# Substitutions in an antibody Fv against a soluble lytic murein transglycosylase-like protein

The target was a soluble lytic murein transglycosylase-like protein from Nitrobacteraceae: MKRLISAVAIAAVMGTSLPAFGSDIRSIIDAAADAQGIPRALAHAVVKVESNYNCRLRGRAGERGIMQVKPATAREVGVTGNLFDCATGARAGMAYLRLAISRGGSGCAGVSLYQRGVYARPRCTAYGQKVMRAFAAMH

The starting Fv, numbered sequentially along its heavy chain (HC) and light chain (LC): VH: QVQLVQSGAEVKKPGASVKVSCKAFGYTFTDYFIHWVRQAPGQGLEWVGWILPEDGITNYAQKFQGRVTMTRDTSISTAYMELSRLRSDDTAVYYCAREDYDDDNDAYFAYWGQGTMVTVSS VL: DIQMTQSPSSVSASVGDRVTIACRASQSISNHLNWYQQRPGKAPQLLIYAASSLQSGVPSRFSGSGSGTDFTLTINSLQPEDFATYYCQQSYGPRATFGGGTKLEIK

Predicted complex (target, then binder):
């Protein structure tokens, strides 16, 4: 059931061409957010909390890149390539954040699914509160 | 105590290759990026590339694409940088450095190897 | 890639002087800018990270400022051990780059 909902079936995301640019990280985040219909300020709040815009961040549990995506999560949303590449990492993370928001809404509970896993029960956690505070500061 | 210890000085002829080693001590080798930075005599620092030892994924400066290969041997906690088709302007001290992060995920190079002098002369 | 431009390339100063070194990025790098000191024959040593954060053990006479594209390293009350070469380095992009260096010489 979880694997049937996986973003592998989201062919439209995989079918869109990636931008040729890789030099302006903020533009990369904006493009990835727009492609998923995610508000830019919310996308930046998640990026700030996850990596502080560090595309080379390797998390303790094997999370990779600007949005701290695990390789298995990238496969689930149909994203291939190097997660330390800023554009690839942003694309994978935004696809997963879209799934989280679709399940739990765009507030604390939905954002918290990004960390907890999109198949968990939606619940507002300390992580989600941190993201929502960063989001509010970016308005 | 985090420490990076590099192989000794090398003298090479143009057209040859050189492989510099960087052995890591005092931390979990696979968890941190290793960067390579070189410095020609009297010149500034020039970034060559990085490797993540966990799975060997790399990123190279455009200038070195096609001539540099970075590898590692996790069983001996050692990173390598190999530079091929050497020319006289590759004469430099080559450093390895570990990329560290603070609590806010800011990245910097806190630990450096001692440097390896590579001299390319006919 | 993000180009880093340092100025001046060298500066002569006396012990006790205040010295300012500038670094400019070719695009905004937020606060992801580091400063290193290098003494002759030695590996570089981290002084400042994230534009303004002092590394442990670095004297308080060193300070950094700036954000976006323009950054400054300031050394207040220059000491004899401060005569070295200084480099800025951006850690924003996927590939690091260094400024050209500023050699600080005794007058």
């Amino acid at each position: 059931m979880k694997r049937l909902i996986s973003a592998v079936a989201i062919a439209a995301v995989m079918g869109t061409s990636l931008p040729a640019f890789g030099s302006d990280i903020r533009s990369i985040i904006d493009a990835a957010a727009d492609a998923q219909g995610i508000p830019r300020a919310l996308a930046h709040a998640v990026v700030k909390v996850e990596s502080n815009y560090n595309c080379r961040l390797r998390g303790r549990a094997g999370e990779r890149g600007i949005m701290q995506v695990k390789p298995a999560t990238a496969r689930e949303v149909g994203v291939t390539g190097n997660l330390f590449d800023c554009a690839t990492g942003a694309r994978a993370g935004m696809a997963y954040l879209r799934l989280a928001i679709s399940r739990g809404g765009s507030g604390c509970a939905g954002v918290s699914l990004y960390q907890r896993g999109v198949y968990a029960r939606p619940r507002c956690t300390a992580y989600g509160q941190k993201v929502m505070r960063a989001f509010a500061a970016m308005h | 105590q985090v420490q990076l210890v590099q192989s000794g000085a090398e003298v090479k002829k143009p057209g040859a290759s050189v492989k510099v080693s960087c052995k890591a001590f005092g931390y979990t080798f696979t968890d941190y990026f290793i960067h390579w930075v070189r410095q020609a005599p009297g010149q500034g620092l020039e970034w060559v590339g990085w490797i993540l030892p966990e799975d060997g994924i790399t990123n190279y400066a455009q200038k070195f694409q096609g001539r540099v290969t970075m590898t590692r041997d996790t069983s001996i906690s050692t990173a390598y940088m190999e530079l091929s088709r050497l020319r006289s302007d590759d004469t430099a001290v080559y450093y390895c450095a570990r990329e560290d992060y603070d609590d806010d995920n800011d990245a910097y190079f806190a630990y450096w190897g001692q440097g390896t002098m590579v001299t390319v002369s006919s | 890639d993000i180009q880093m431009t340092q100025s001046p390339s060298s500066v002569s100063a006396s012990v006790g002087d205040r010295v300012t070194i500038a670094c400019r990025a070719s695009q905004s790098i937020s606060n992801h800018l580091n400063w290193y000191q290098q003494r002759p024959g030695k590996a570089p040593q981290l002084l400042i990270y994230a534009a303004s954060s002092l590394q442990s053990g670095v004297p308080s006479r060193f300070s950094g400022s700036g954000s976006g594209t323009d950054f400054t390293l300031t050394i207040n009350s220059l000491q004899p051990e401060d005569f070295a070469t200084y480099y800025c380095q951006q850690s924003y992009g996927p590939r690091a780059t260094f400024g050209g260096g500023t050699k600080l010489e005794i007058k």

All structures and binding changes here were predicted by computer, not measured in the lab.

## The HC loops and the edge of CDR-L3

Think of HC phenylalanine 33 to leucine with HC aspartate 104 to proline as a large downgrade to predicted binding from the starting design. In CDR-H1, Phe33 had rested against target Arg56 and Phe84, while in CDR-H3 the Asp104 backbone had hydrogen-bonded to target Asn52. The mutant could not be placed reliably on the target. Losing the flat ring or constraining the loop with proline may have been responsible.

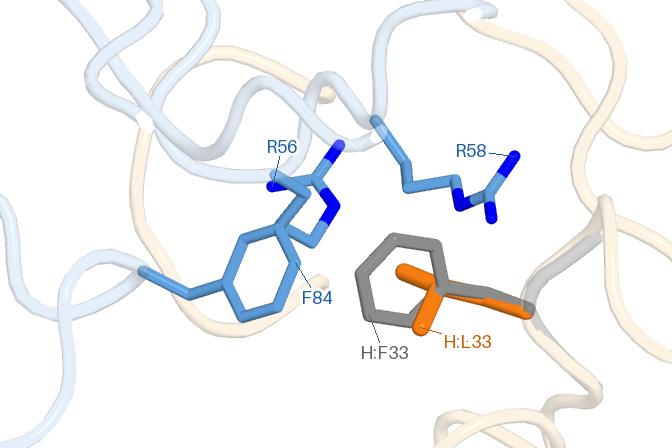
HC phenylalanine 33 to leucine, overlaid on the earlier pose, with the old side chain gray, the new one orange and target Arg56, Arg58 and Phe84 blue. Only one of the repeated predictions is pictured each time, with dashes for its possible hydrogen bonds; the text follows the consensus of the predictions, so the two can differ.

Computed against the running best, HC tryptophan 50 to glutamate was strongly negative for binding. This CDR-H2 ring had also lain against target Arg56 and Phe84, and no dependable pose emerged without it. Glutamate can pair with arginine, but charge apparently could not replace a broad packing surface.

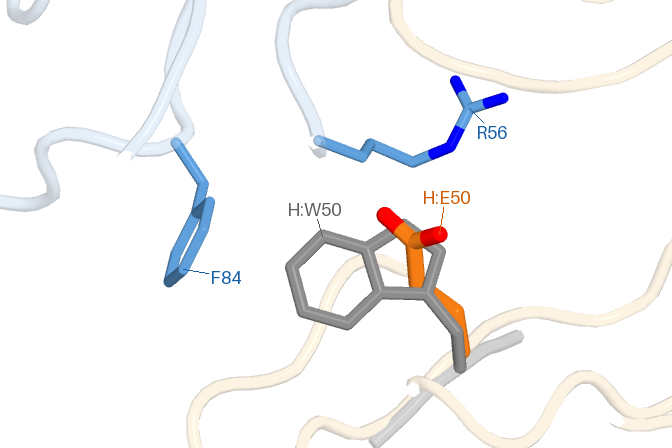
HC tryptophan 50 to glutamate, with target Arg56 and Phe84.

Let's talk about HC aspartate 55 to glutamate with LC tyrosine 92 to isoleucine. The pair hurt predicted binding. HC Asp55 in CDR-H2 had formed a salt bridge with target Arg64, and LC Tyr92 in CDR-L3 had leaned on target Ile25. One substitution lengthened an acid and the other removed a ring, but with the pose uncertain, this mutant alone could not show which mattered.

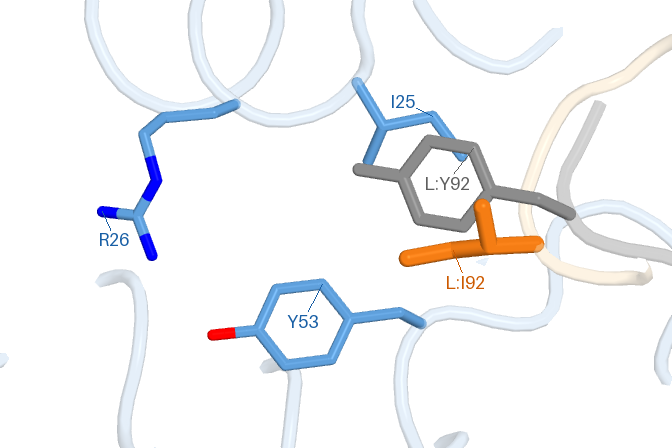
LC tyrosine 92 to isoleucine, with target Ile25, Arg26 and Tyr53.

Think of HC aspartate 55 to serine, isoleucine 57 to glycine and aspartate 106 to serine as a steep downgrade to modelled binding. The original residues had supplied, respectively, the salt bridge to target Arg64, packing against target Asn82 and Phe84, and a hydrogen bond to target Asn52. No trustworthy pose remained, perhaps because the smaller residues gave up too much charge and surface at once.

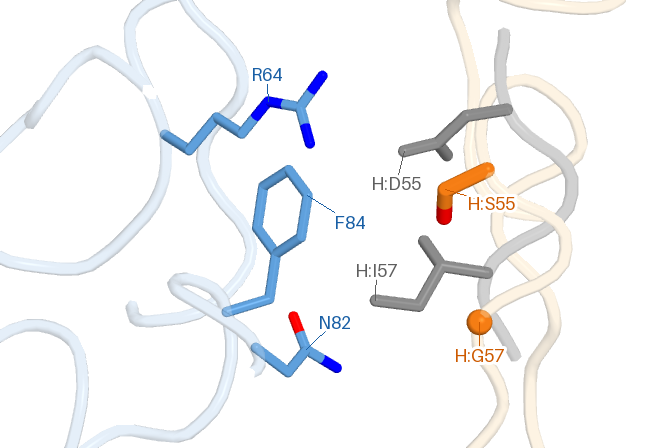
HC isoleucine 57 to glycine and aspartate 55 to serine, with target Arg64, Asn82 and Phe84.

Computed against the running best, still the starting design, LC tyrosine 92 to isoleucine alone was strongly positive for binding and was carried forward. LC Ile92 kept the contact with target Ile25, added packing against target Tyr53 and made a backbone-to-backbone hydrogen bond with target Cys55. Elsewhere, LC Gln27 gained a hydrogen bond to the target Ile25 backbone, while HC Asp31 lost its salt bridge with target Arg58.

The compact, branched side chain probably let CDR-L3 settle closer. The result also implicated HC Glu55 in the earlier pair's decline, suggesting that an acid's length mattered as well as its charge.

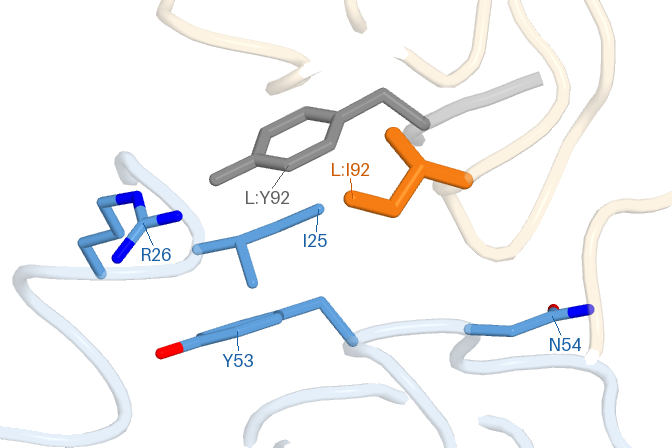
LC tyrosine 92 to isoleucine, with target Ile25, Arg26, Tyr53 and Asn54.

## Along the target loop from Ser51 to Arg58

Let's talk about HC phenylalanine 33 to tryptophan with LC glycine 93 to aspartate. They badly hurt predicted binding. HC Phe33 had packed against target Phe84, and the LC Gly93 backbone had hydrogen-bonded to target Arg56. The mutant's placement was unresolved. Tryptophan may have been too bulky, or CDR-L3 may have needed a backbone shape that glycine adopts easily.

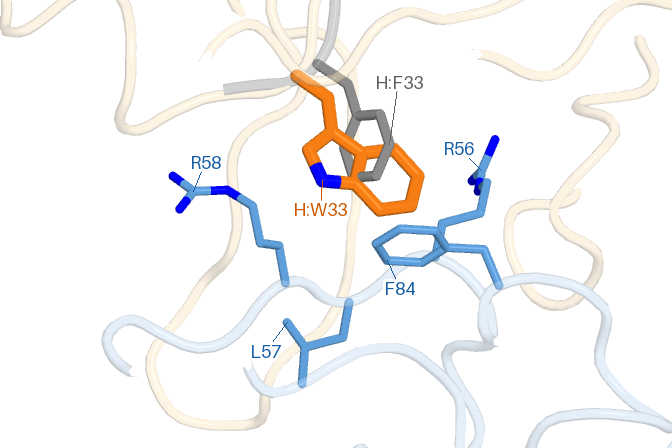
HC phenylalanine 33 to tryptophan, with target Arg56, Leu57, Arg58 and Phe84.

Think of HC glutamate 54 to glutamine with HC asparagine 105 to isoleucine as a major downgrade to expected binding. In CDR-H2, Glu54 had formed salt bridges with target Arg58 and Arg64. In CDR-H3, Asn105 had nestled against target Ser51 and Leu57, its backbone hydrogen-bonded to target Asn54. Without a reliable pose, the neutralized acid and the branched, nonpolar replacement were both plausible causes.

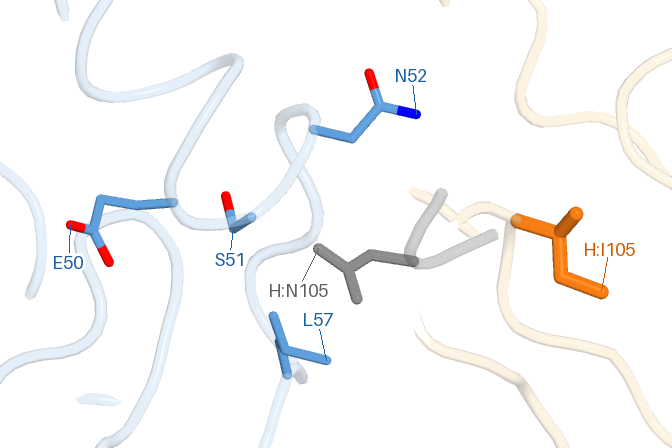
HC asparagine 105 to isoleucine, overlaid on the earlier pose, with target Glu50, Ser51, Asn52 and Leu57.

Computed together, HC alanine 107 to glycine, LC serine 30 to glycine and LC serine 91 to threonine were strongly positive for binding, and all entered the running best. LC Ser91 had only grazed target Asn54 and Arg56, whereas Thr91 hydrogen-bonded to that arginine through its backbone. HC Ala107 had brushed the same pair, and Gly107 brushed only the asparagine. LC position 30, in CDR-L1, made no lasting contact before or after. The salt bridge from HC Asp31 to target Arg58 returned.

Threonine's branch may have steadied CDR-L3 while the glycines let nearby loops adjust, but no substitution could be credited individually.

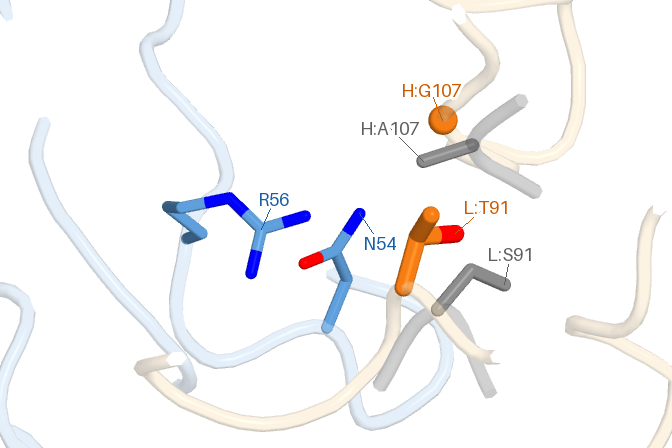
LC serine 91 to threonine and HC alanine 107 to glycine, with target Asn54 and Arg56.

## Around target Phe84 and Cys86

Let's talk about LC threonine 91 to serine with LC proline 94 to serine. They left predicted binding about the same and were not kept. In CDR-L3, Pro94 had rested on target Cys86, whereas Ser94 hydrogen-bonded to the backbones of target Phe84 and Cys86. HC Ile57 also gained packing against that phenylalanine. However, LC position 91 lost its backbone bond to target Arg56, so gains and losses may have cancelled.

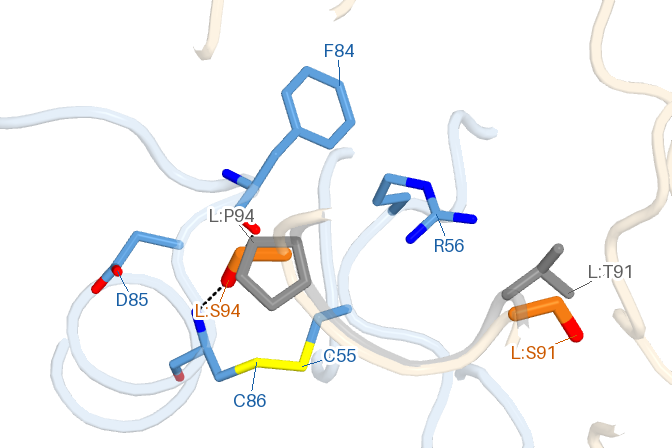
LC proline 94 to serine and threonine 91 to serine, with target Cys55, Arg56, Phe84, Asp85 and Cys86.

Think of HC aspartate 106 to threonine with LC proline 94 to serine as an upgrade to predicted binding. Both were carried forward. LC Ser94 again bonded to the backbones of target Phe84 and Cys86, now with LC Thr91 retained. HC Asp106 had by then only skimmed target Asn52, and Thr106 skimmed it and target Asn54.

Elsewhere, HC Ile57 gained packing against target Phe84, the HC Thr58 backbone bonded to target Asn82, and LC His32 met target Asn54. HC Asp31 lost its salt bridge again, and HC His35 lost its packing against target Arg56. Serine's hydroxyl offered a plausible explanation for the gain, though its effect was not isolated.

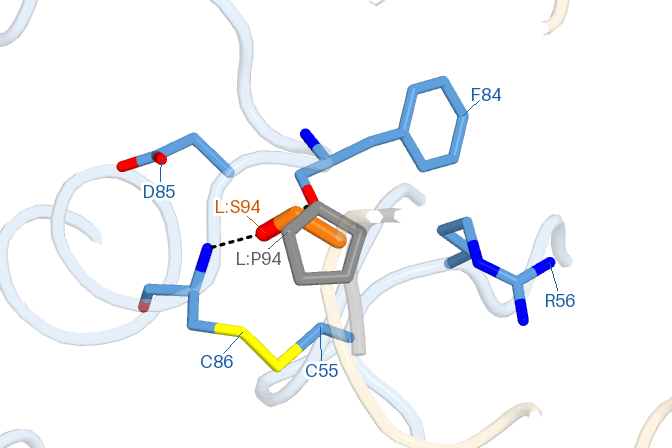
LC proline 94 to serine, with target Cys55, Arg56, Phe84, Asp85 and Cys86.

Computed against the running best, HC isoleucine 57 to leucine with LC histidine 32 to lysine was negative for binding. HC Leu57 preserved the packing against target Asn82 and Phe84. LC Lys32 still touched target Asn52 but lacked histidine's hydrogen bond to that residue's backbone and its contact with target Asn54. Hydrogen bonds from HC Thr58, LC Gln27 and LC Ser94 to target Asn82, Ile25 and Phe84, respectively, also disappeared. Either leucine's different branching or lysine's flexibility could have shifted the fit.

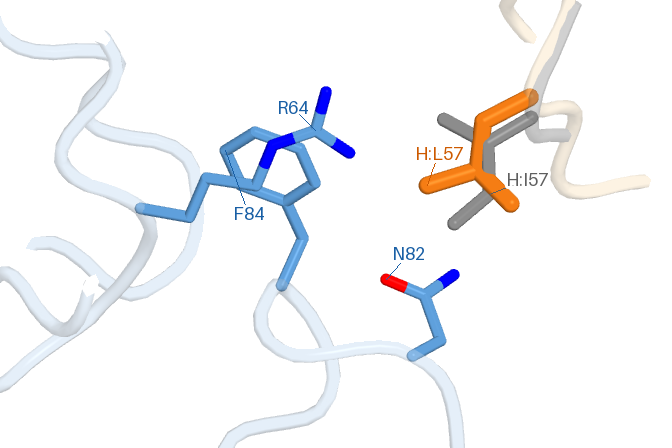
HC isoleucine 57 to leucine, with target Arg64, Asn82 and Phe84.

## Facing the target's arginines and asparagines

Let's talk about HC glutamate 54 to arginine, glutamate 99 to tryptophan and asparagine 105 to tyrosine. They severely hurt modelled binding. HC Glu54 had paired with target Arg58 and Arg64, HC Glu99 had paired with target Arg56, and HC Asn105 had fitted against target Ser51 and Leu57. No credible pose emerged. Lost salt bridges, repulsion between arginines and crowding by the new rings could each have contributed.

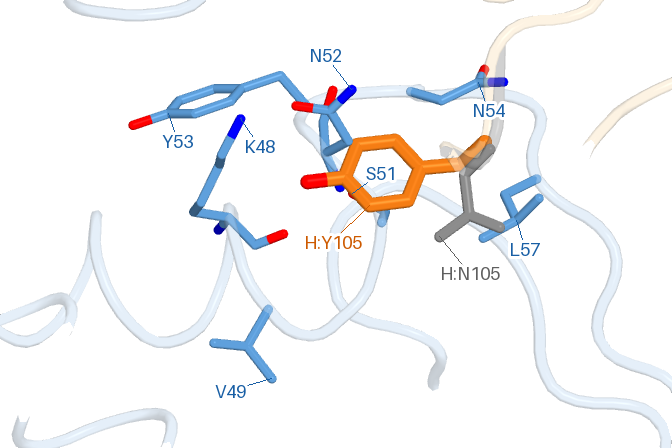
HC asparagine 105 to tyrosine, overlaid on the earlier pose, with target residues including Ser51, Asn52, Asn54 and Leu57.

Think of LC histidine 32 to leucine as a downgrade to predicted binding. Histidine had packed against target Asn52 and Asn54 and hydrogen-bonded to the former's backbone. Leucine, whose side chain cannot hydrogen-bond, merely grazed target Asn52 and Tyr53. Bonds from HC Tyr101 and LC Ile92 to the backbones of target Arg58 and Cys55, respectively, were lost too. Consistent with the lysine mutant, this suggested that a compact polar ring suited the site.

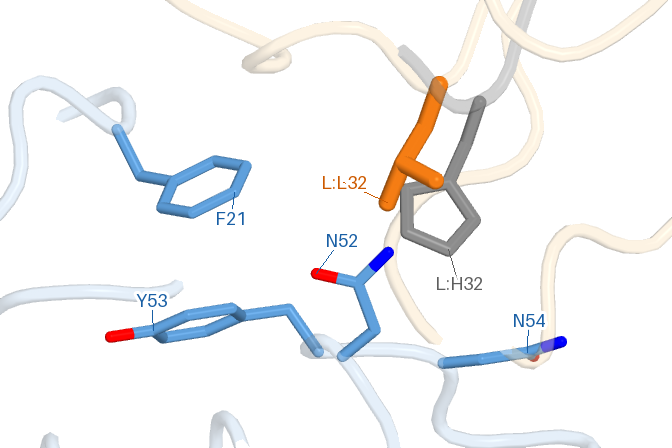
LC histidine 32 to leucine, with target Phe21, Asn52, Tyr53 and Asn54.

Computed against the running best, HC glycine 107 to arginine with LC serine 94 to threonine was strongly negative for binding. Where glycine had hardly reached target Asn54, HC Arg107 hydrogen-bonded to it and packed against it and target Arg56, bringing two positive charges close together. LC Thr94 exchanged serine's bonds to target Phe84 and Cys86 for a backbone bond to target Arg56.

HC Asp31 gained a backbone bond to target Arg58, but HC Tyr101 lost its bond to that residue, HC Glu54 its salt bridge with target Arg64, and LC His32 its contact with target Asn54. Repulsion, threonine's extra methyl group or both may have outweighed the new contacts.

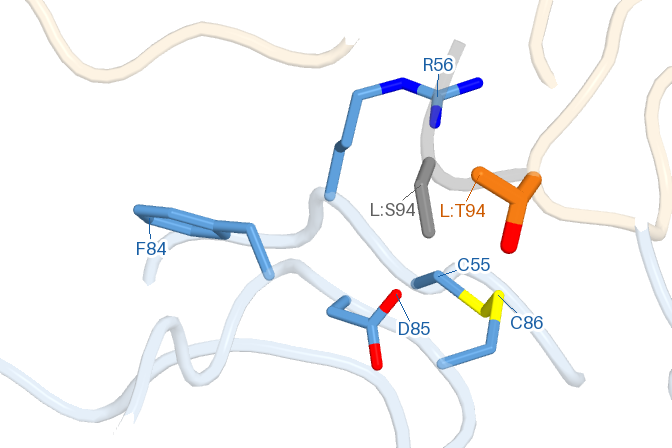
LC serine 94 to threonine, with target Cys55, Arg56, Phe84, Asp85 and Cys86.

Let's talk about HC glutamate 54 to tryptophan, LC threonine 91 to glutamine and LC serine 94 to leucine. They sharply reduced predicted binding. HC Glu54 had held target Arg58 and Arg64, LC Thr91 had bonded to target Arg56, and LC Ser94 had bonded to target Phe84 and Cys86. The mutant had no convincing pose, possibly because it added bulk while removing an acid and serine's hydroxyl.

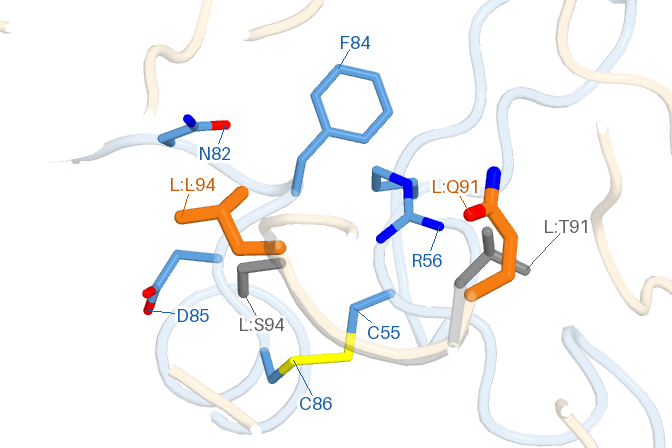
LC serine 94 to leucine and threonine 91 to glutamine, with target residues including Arg56, Asn82, Phe84 and Cys86.

## The whole interface

The best design carried HC Thr106 and Gly107 with LC Gly30, Thr91, Ile92 and Ser94. Its interface was modelled with confidence, and its predicted binding was far better than the starting design's.

Its sequence: VH: QVQLVQSGAEVKKPGASVKVSCKAFGYTFTDYFIHWVRQAPGQGLEWVGWILPEDGITNYAQKFQGRVTMTRDTSISTAYMELSRLRSDDTAVYYCAREDYDDDNTGYFAYWGQGTMVTVSS VL: DIQMTQSPSSVSASVGDRVTIACRASQSIGNHLNWYQQRPGKAPQLLIYAASSLQSGVPSRFSGSGSGTDFTLTINSLQPEDFATYYCQQTIGSRATFGGGTKLEIK

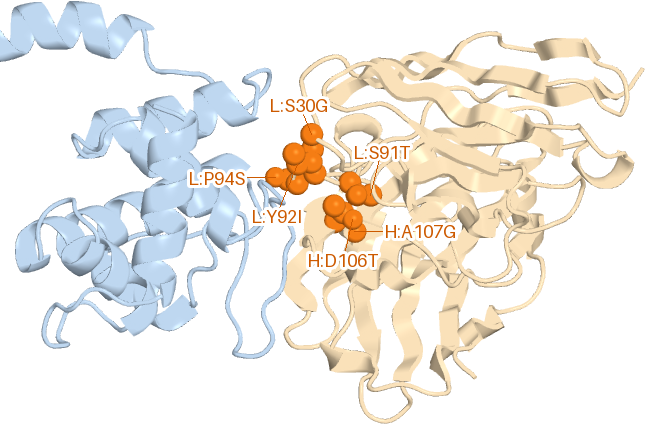
The final complex, with the target pale blue, the binder pale orange and side chains that differ from the start as orange spheres.

On the HC, the predictions favored keeping the acids Glu54, Asp55 and Glu99 opposite the target's arginines, and the aromatic or aliphatic Phe33, Trp50, Leu52 and Ile57 around target Phe84. HC Tyr101, Asp104 and Asn105 supplied hydrogen bonds along the target loop from Asn52 to Arg58. Of these HC residues, only Trp50 was tested alone.

On the LC, they favored a polar ring at position 32 and a compact, branched hydrophobic side chain at 92. Less directly, they supported Thr91 and Gly93, whose backbones engaged target Arg56, and a small hydroxyl side chain at 94.

The predictions disfavored mutants that stripped the HC of its acids or aromatic packing, placed positive charge beside the target's arginines, or put bulky residues in place of small ones in CDR-H3 and CDR-L3.